The target is a bacterial tRNA-binding domain-containing protein.

Target sequence: MSGEIKALVSKEDTFDKLEIRLGQIIDAELEPAAPKKAYKLTVDFGKFGKKISVGCFTEHDISDIKGKKVLGVLNFEPRKIGNTVSEVLILGVQFPRAESGEATFITPLAQDAKIGGKLF

Starting minibinder: SNLSPREELAALVARFEALAKKYGVLSPKFIALIVRAFSKVARESDEENVRHAVENAKEFIRDVLRAAQ

Here is the predicted structure of the unmutated complex.
Amino acid sequence: MSGEIKALVSKEDTFDKLEIRLGQIIDAELEPAAPKKAYKLTVDFGKFGKKISVGCFTEHDISDIKGKKVLGVLNFEPRKIGNTVSEVLILGVQFPRAESGEATFITPLAQDAKIGGKLF
Amino acid sequence: SNLSPREELAALVARFEALAKKYGVLSPKFIALIVRAFSKVARESDEENVRHAVENAKEFIRDVLRAAQ
């Protein structure tokens, strides 16, 4: 629904239960077998390890995404997408003027934000 | 279509490459990566994954055509 905010929820019962951490993309390749155009990303979350994510970020040229810092939700159930088990959800915002579901990354304004750092 | 999904995918990959090179809207490195990735699926993946790749290849073609406007 355009412009309508969802009902109020408890931060304690929702946001506080999510493990959201800063990671760094160390590898990216296409996942052409996903239901939609997608990359397979390998993301380093520091002390939380390296994780695989499949996400719809292909409006970015692949040469522009390695090394980028991104936010990931680490504690959802893994999902098989195409040939890949996606372990984390990388957060995104709608890519401007692209089809619904095509995303761009969310990254800290401070370029030296620590890998593995907590979103709070 | 009378083509198998694998044959259809191969044809779409060839068409994508020709159009992307013609219009110059994607970097040559990205074109090569897309071609390689879809060709691997055509060779190695099960039929369900090939069918997904067919639809994704069509979408990359649409993206090239949209970017060329």

Every structure and outcome here is computed, not measured.

What happens with the binder swaps S45L and F60E, given that Ser45 hydrogen-bonds to target Asn83 and Phe60 rests against target Leu30 and Lys37? Predicted binding is far weaker. The variant has no reliable pose, perhaps because a charge replaces a nonpolar contact, though losing the serine may also matter.

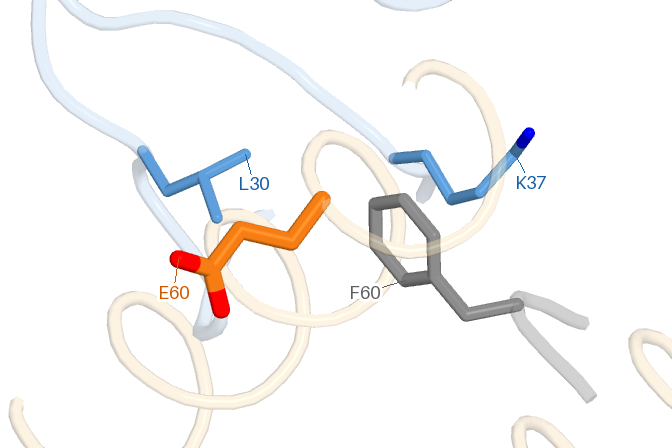
F60E overlaid on the earlier pose, with the old side chain gray, the new one orange, and target Leu30 and Lys37 blue. These views use one predicted model apiece and draw its polar contacts as dashes; the text counts only contacts that most of the models share.

Does L33R help, replacing a helix 2 leucine that touches target Leu30 and Ile62? It ranks about the same and is not kept. The arginine hydrogen-bonds to the backbone of target Ala28, which may just offset the lost packing.

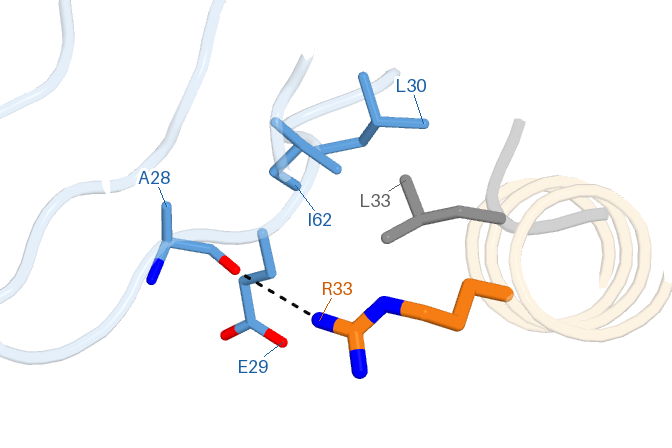
L33R beside target Ala28, Leu30 and Ile62.

What about F30R with F60Y? Phe30, on helix 2, lies against target Tyr39, Asp61 and Ile62, and Phe60, on helix 3, against target Leu30 and Lys37. The variant ranks higher and becomes the current lead. Arg30 forms a salt bridge with target Asp61, while Tyr60 keeps the Lys37 contact. The charge pairing plausibly helps, but neither swap is tested alone.

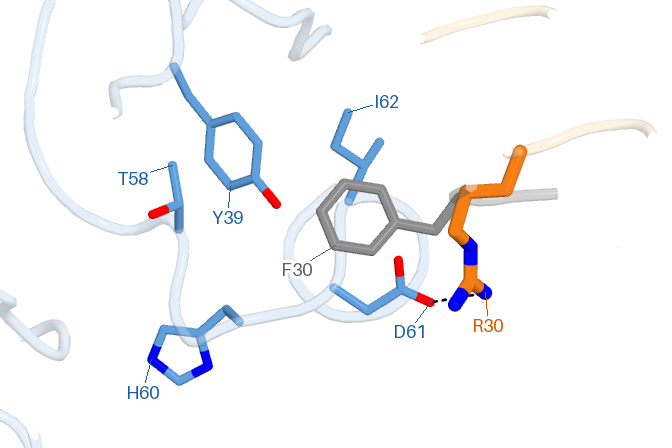
F30R among target Tyr39, Thr58, Asp61 and Ile62.

How do E59Y and D63Y fare on helix 3? Binder Glu59 touches target Lys37 near the like charge of target Glu99, and binder Asp63 forms a salt bridge with that lysine. The variant is far inferior by the score. Tyr59 touches both target residues, but Tyr63 finds no steady partner and binder Tyr60 leaves Lys37. The broken salt bridge is a likely cost.

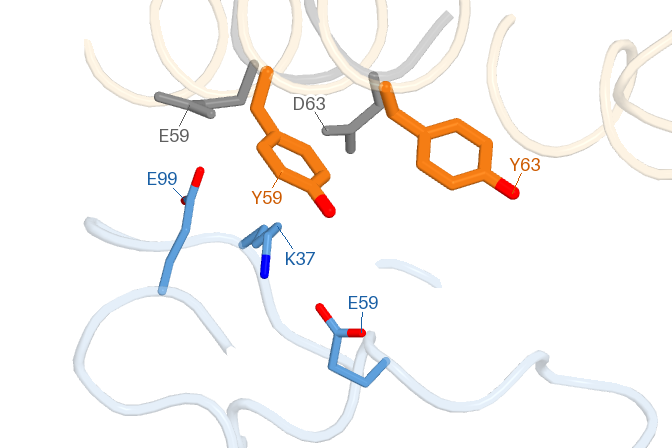
E59Y and D63Y near target Lys37, Glu59 and Glu99.

And if that same glutamate takes E59H, alongside A10L at a helix 1 position with no steady target contact? Predicted binding is stronger, and both swaps join the current lead. His59 still touches target Lys37, and binder Arg30 gains hydrogen bonds to target Tyr39 and the Thr58 backbone, though some contacts with target Ala33 and Gly82 go. Less repulsion from Glu99 may explain the gain, or Leu10 may steady the binder's fold.

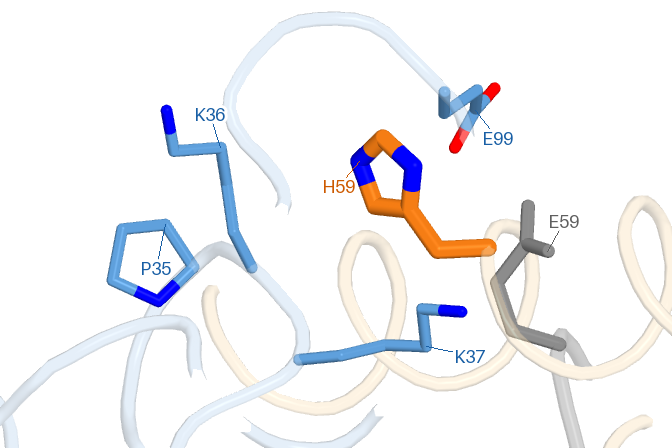
E59H near target Lys37 and Glu99.

What follows from A18S, off the interface on helix 1, plus Y60F, which removes the hydroxyl from the ring against target Lys37? The variant ranks far lower. Phe60 reaches target Leu30 as well as Lys37, but binder Leu33 loses Leu30 and binder Arg30 loses target Thr58. The hydroxyl may matter, or serine may weaken helix 1.

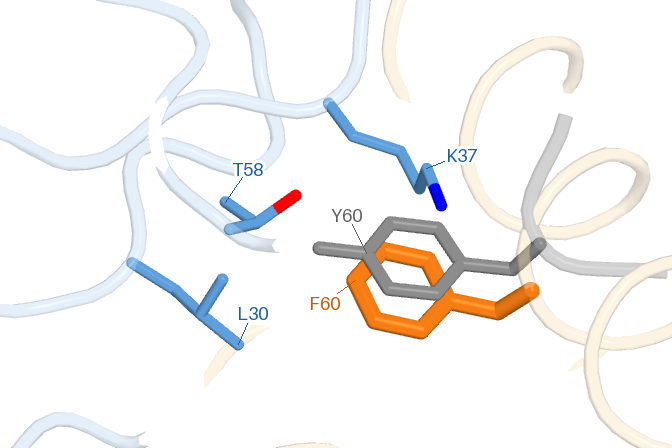
Y60F beside target Leu30, Lys37 and Thr58.

Can two amides, Y60N and D63Q, stand in for the ring and the salt bridge that hold target Lys37? By the model, this variant is far less likely to bind. It cannot be placed with confidence, probably because both holds on the lysine change at once.

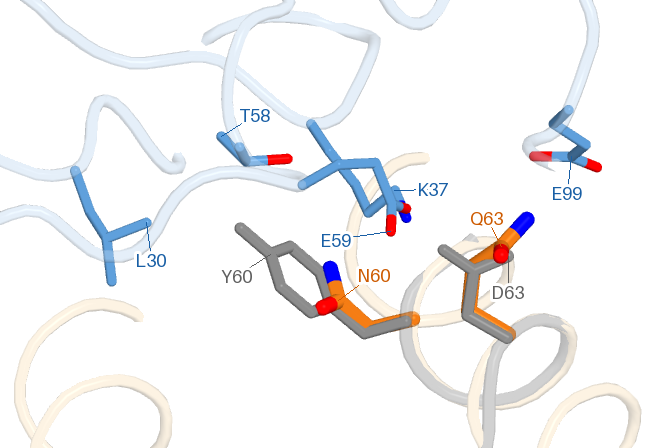
Y60N and D63Q overlaid on the earlier pose, near target Leu30, Lys37 and Glu99.

What do F38W and R62H do, where Phe38 touches target Pro32 and Arg62 forms a salt bridge with target Glu99? Predicted binding is much weaker. Trp38 still meets the proline, but His62 offers Glu99 only a hydrogen bond, and binder Asn56 loses its bond to the target Lys37 backbone. Either the added bulk or the lost charge could be responsible.

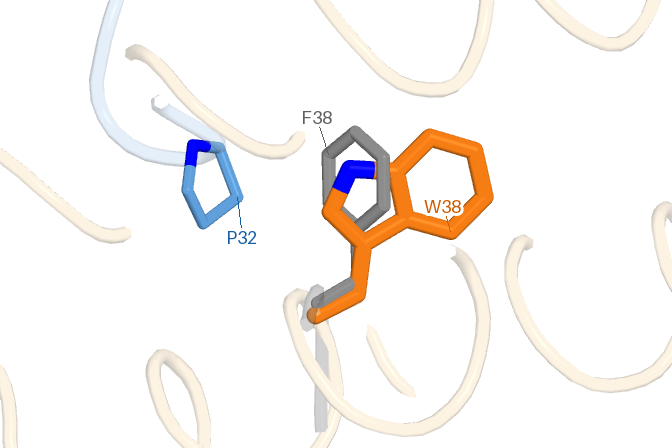
F38W beside target Pro32.

Does one extra methylene matter, when D63E lengthens the acid paired with target Lys37? It does: the variant ranks far lower. The salt bridge survives, but binder Arg30 loses its bonds to target Tyr39 and Thr58, and binder Leu33 leaves target Leu30. The longer side chain may shift how the whole binder sits.

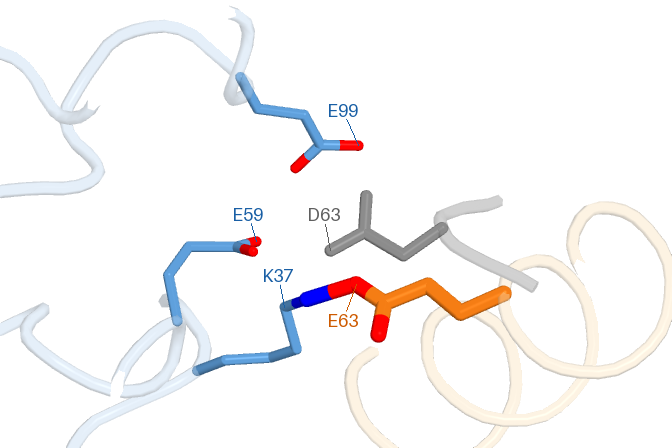
D63E near target Lys37, Glu59 and Glu99.

Suppose F38V shrinks the side chain on target Pro32, while E55W enlarges one that only grazes target Pro35? The result is far inferior by the score. No dependable pose emerges, possibly because valine cannot cover the proline as a ring does, although the tryptophan may contribute.

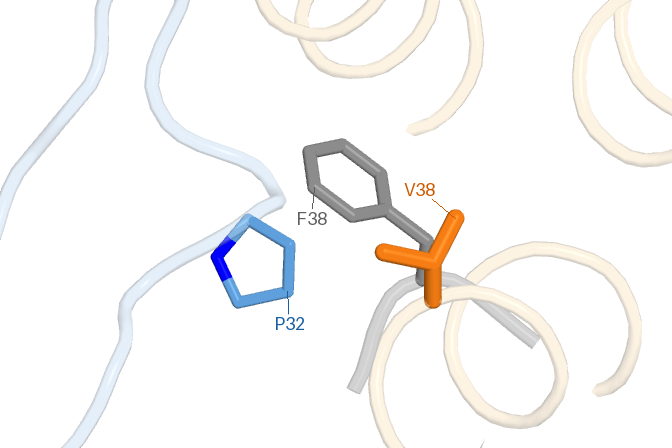
F38V overlaid on the earlier pose, beside target Pro32.

How does helix 2 take A37P and F38N, where Ala37 touches target Leu30 and Pro32, and Phe38 shares that proline? Predicted binding is far weaker. The binder's placement becomes uncertain, which would fit proline disrupting the helix and asparagine being a poor partner for a nonpolar patch.

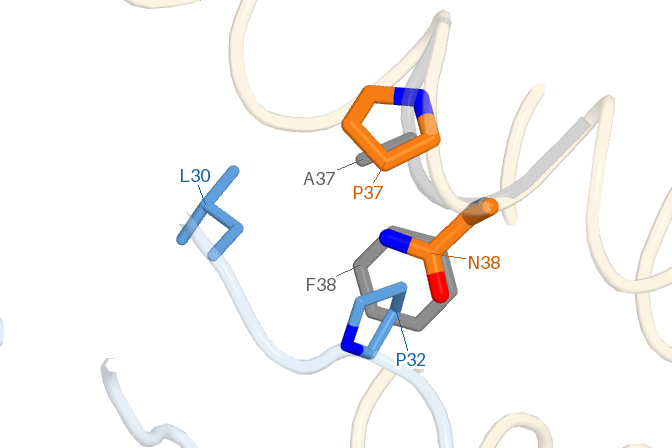
A37P and F38N overlaid on the earlier pose, near target Leu30 and Pro32.

What of N56E with R62K? Asn56, on helix 3, hydrogen-bonds to the target backbone at Pro32, Ala34, Lys36 and Lys37, and binder Arg62 pairs with target Glu99. The model finds the variant much less likely to bind and gives no trustworthy pose. Lysine keeps the positive charge, so suspicion falls on glutamate, which cannot donate hydrogen bonds as an amide does.

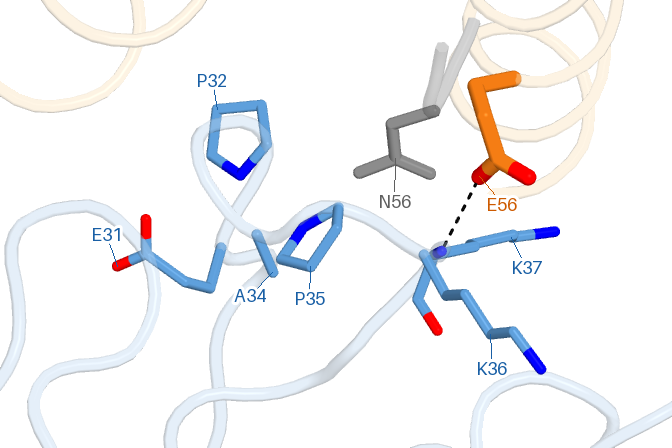
N56E at the target loop, including Pro32, Ala34, Lys36 and Lys37.

Where does H59D land, putting a short acid in place of the histidine on target Lys37? It ranks lower. Asp59 keeps that contact, but binder Arg30 loses its bonds to target Tyr39 and Thr58. A negative charge near target Glu99 may be unwelcome, which suggests that E59H contributed to the earlier gain.

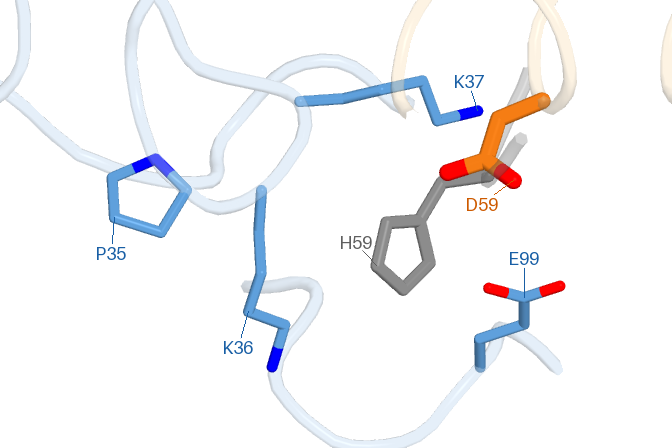
H59D near target Lys37 and Glu99.

What comes of A37Y and Y60E, changing the alanine against target Leu30 and Pro32 and the tyrosine against target Lys37? By the score, the variant is far inferior. Its pose is unresolved. Tyrosine may not fit the alanine's space, and glutamate again removes the ring at binder position 60.

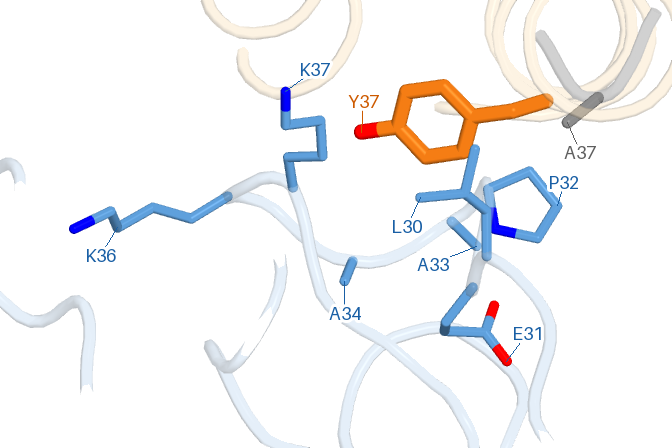
A37Y among target Leu30, Pro32 and Lys37.

And A53W with R62K, where Ala53 on helix 3 just brushes target Pro32, Ala33 and Ala34, and binder Arg62 pairs with target Glu99? Predicted binding is much weaker. No convincing pose is found. Tryptophan may crowd the target loop, but its effect cannot be separated from the lysine's.

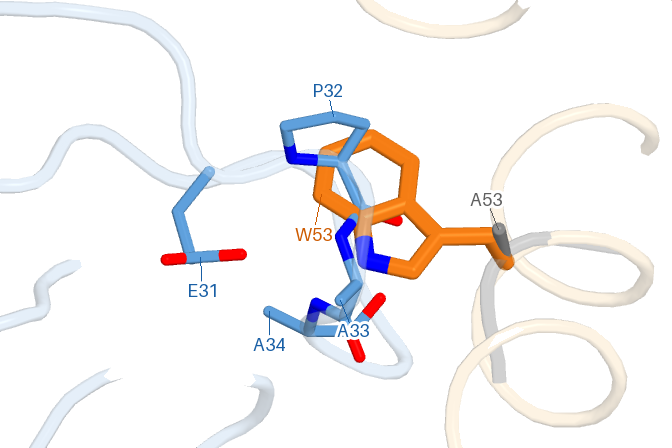
A53W overlaid on the earlier pose, near target Pro32, Ala33 and Ala34.

How about F38Q and R66M, replacing the ring on target Pro32 and another arginine that forms a salt bridge with target Glu99? The variant ranks far lower. It has no well-defined placement, plausibly because a nonpolar contact and a charge pair disappear together.

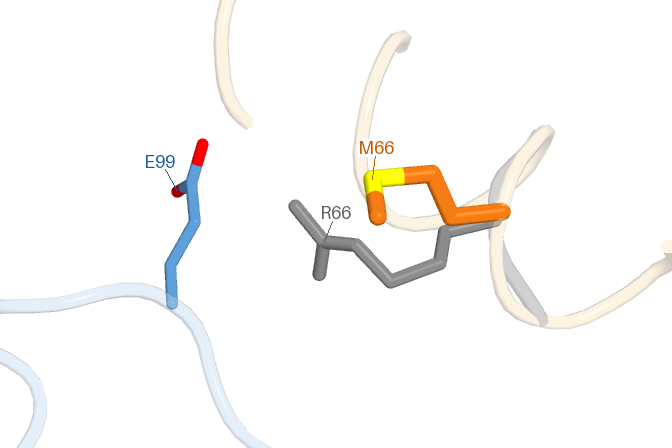
R66M overlaid on the earlier pose, beside target Glu99.

What if L33V shortens the leucine on target Leu30, while A53L enlarges the alanine skimming target Pro32 to Ala34? Binding is far less likely, by the model. The pose is again uncertain. As with A53W, bulk at binder position 53 may push the loop away, though neither swap comes alone.

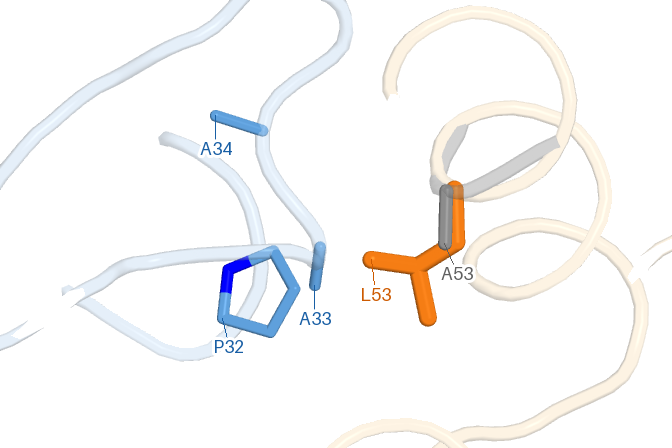
A53L overlaid on the earlier pose, near target Pro32, Ala33 and Ala34.

Does V13I make a difference, at a helix 1 position with no steady target contact? The variant is superior by the score and becomes the current lead. Ile13 makes no steady contact either, and binder Asn56 stops touching target Pro35, so the contacts do not explain the gain. Better packing within the binder is one possibility.

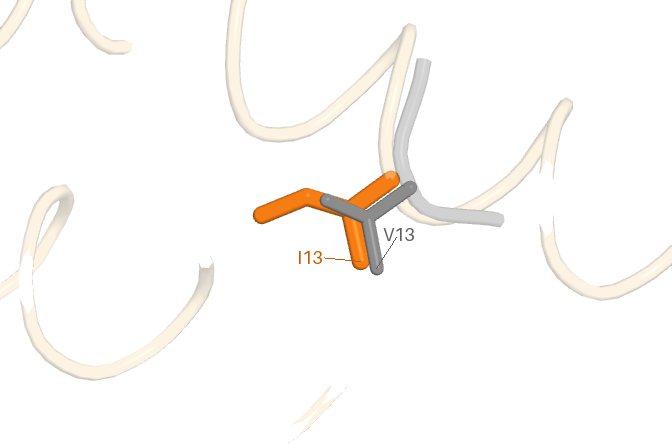
V13I, with no target residue close enough to draw.

This variant is the best overall. It carries A10L, V13I, F30R, E59H and F60Y, ranks far higher than the start, and has a confidently predicted interface.

Final sequence: SNLSPREELLALIARFEALAKKYGVLSPKRIALIVRAFSKVARESDEENVRHAVENAKHYIRDVLRAAQ

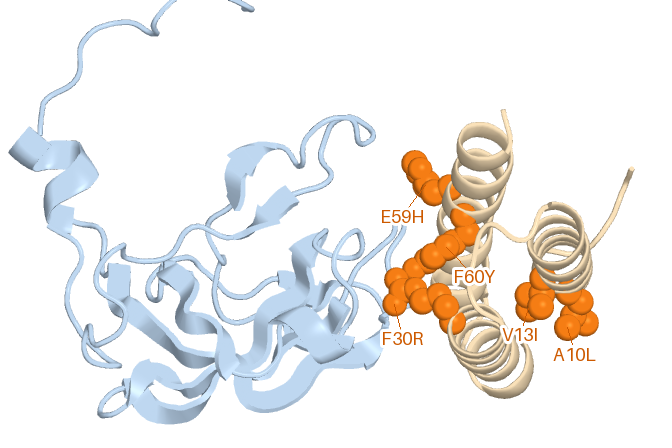
The final complex, with the target pale blue, the binder pale orange, and side chains changed from the start as orange spheres.

So what does this target want? The predictions favor a nonpolar face on binder helix 2, where Leu33, Ile34, Ala37, Phe38 and Val41 cover target Leu30 and Pro32. Beside it, binder Arg30 hydrogen-bonds to target Tyr39 and Thr58. On helix 3 they favor polar side chains that hydrogen-bond to the target's loops: Asn56 to the backbone between target Glu31 and Lys37, His52 to target Ala33, and Asn49 to target Asn83. Target Lys37 is best met by the binder's His59, Tyr60 and short, acidic Asp63, and target Glu99 by binder Arg62.

Single swaps argue against a longer acid at binder position 63 or an aspartate at 59. Paired swaps argue, less directly, against bulk at 37 or 53, proline in helix 2, and replacing Phe38, Asn56, Tyr60 or the arginines facing target Glu99. The predictions also favor slightly more nonpolar bulk at binder position 13, even without a target contact.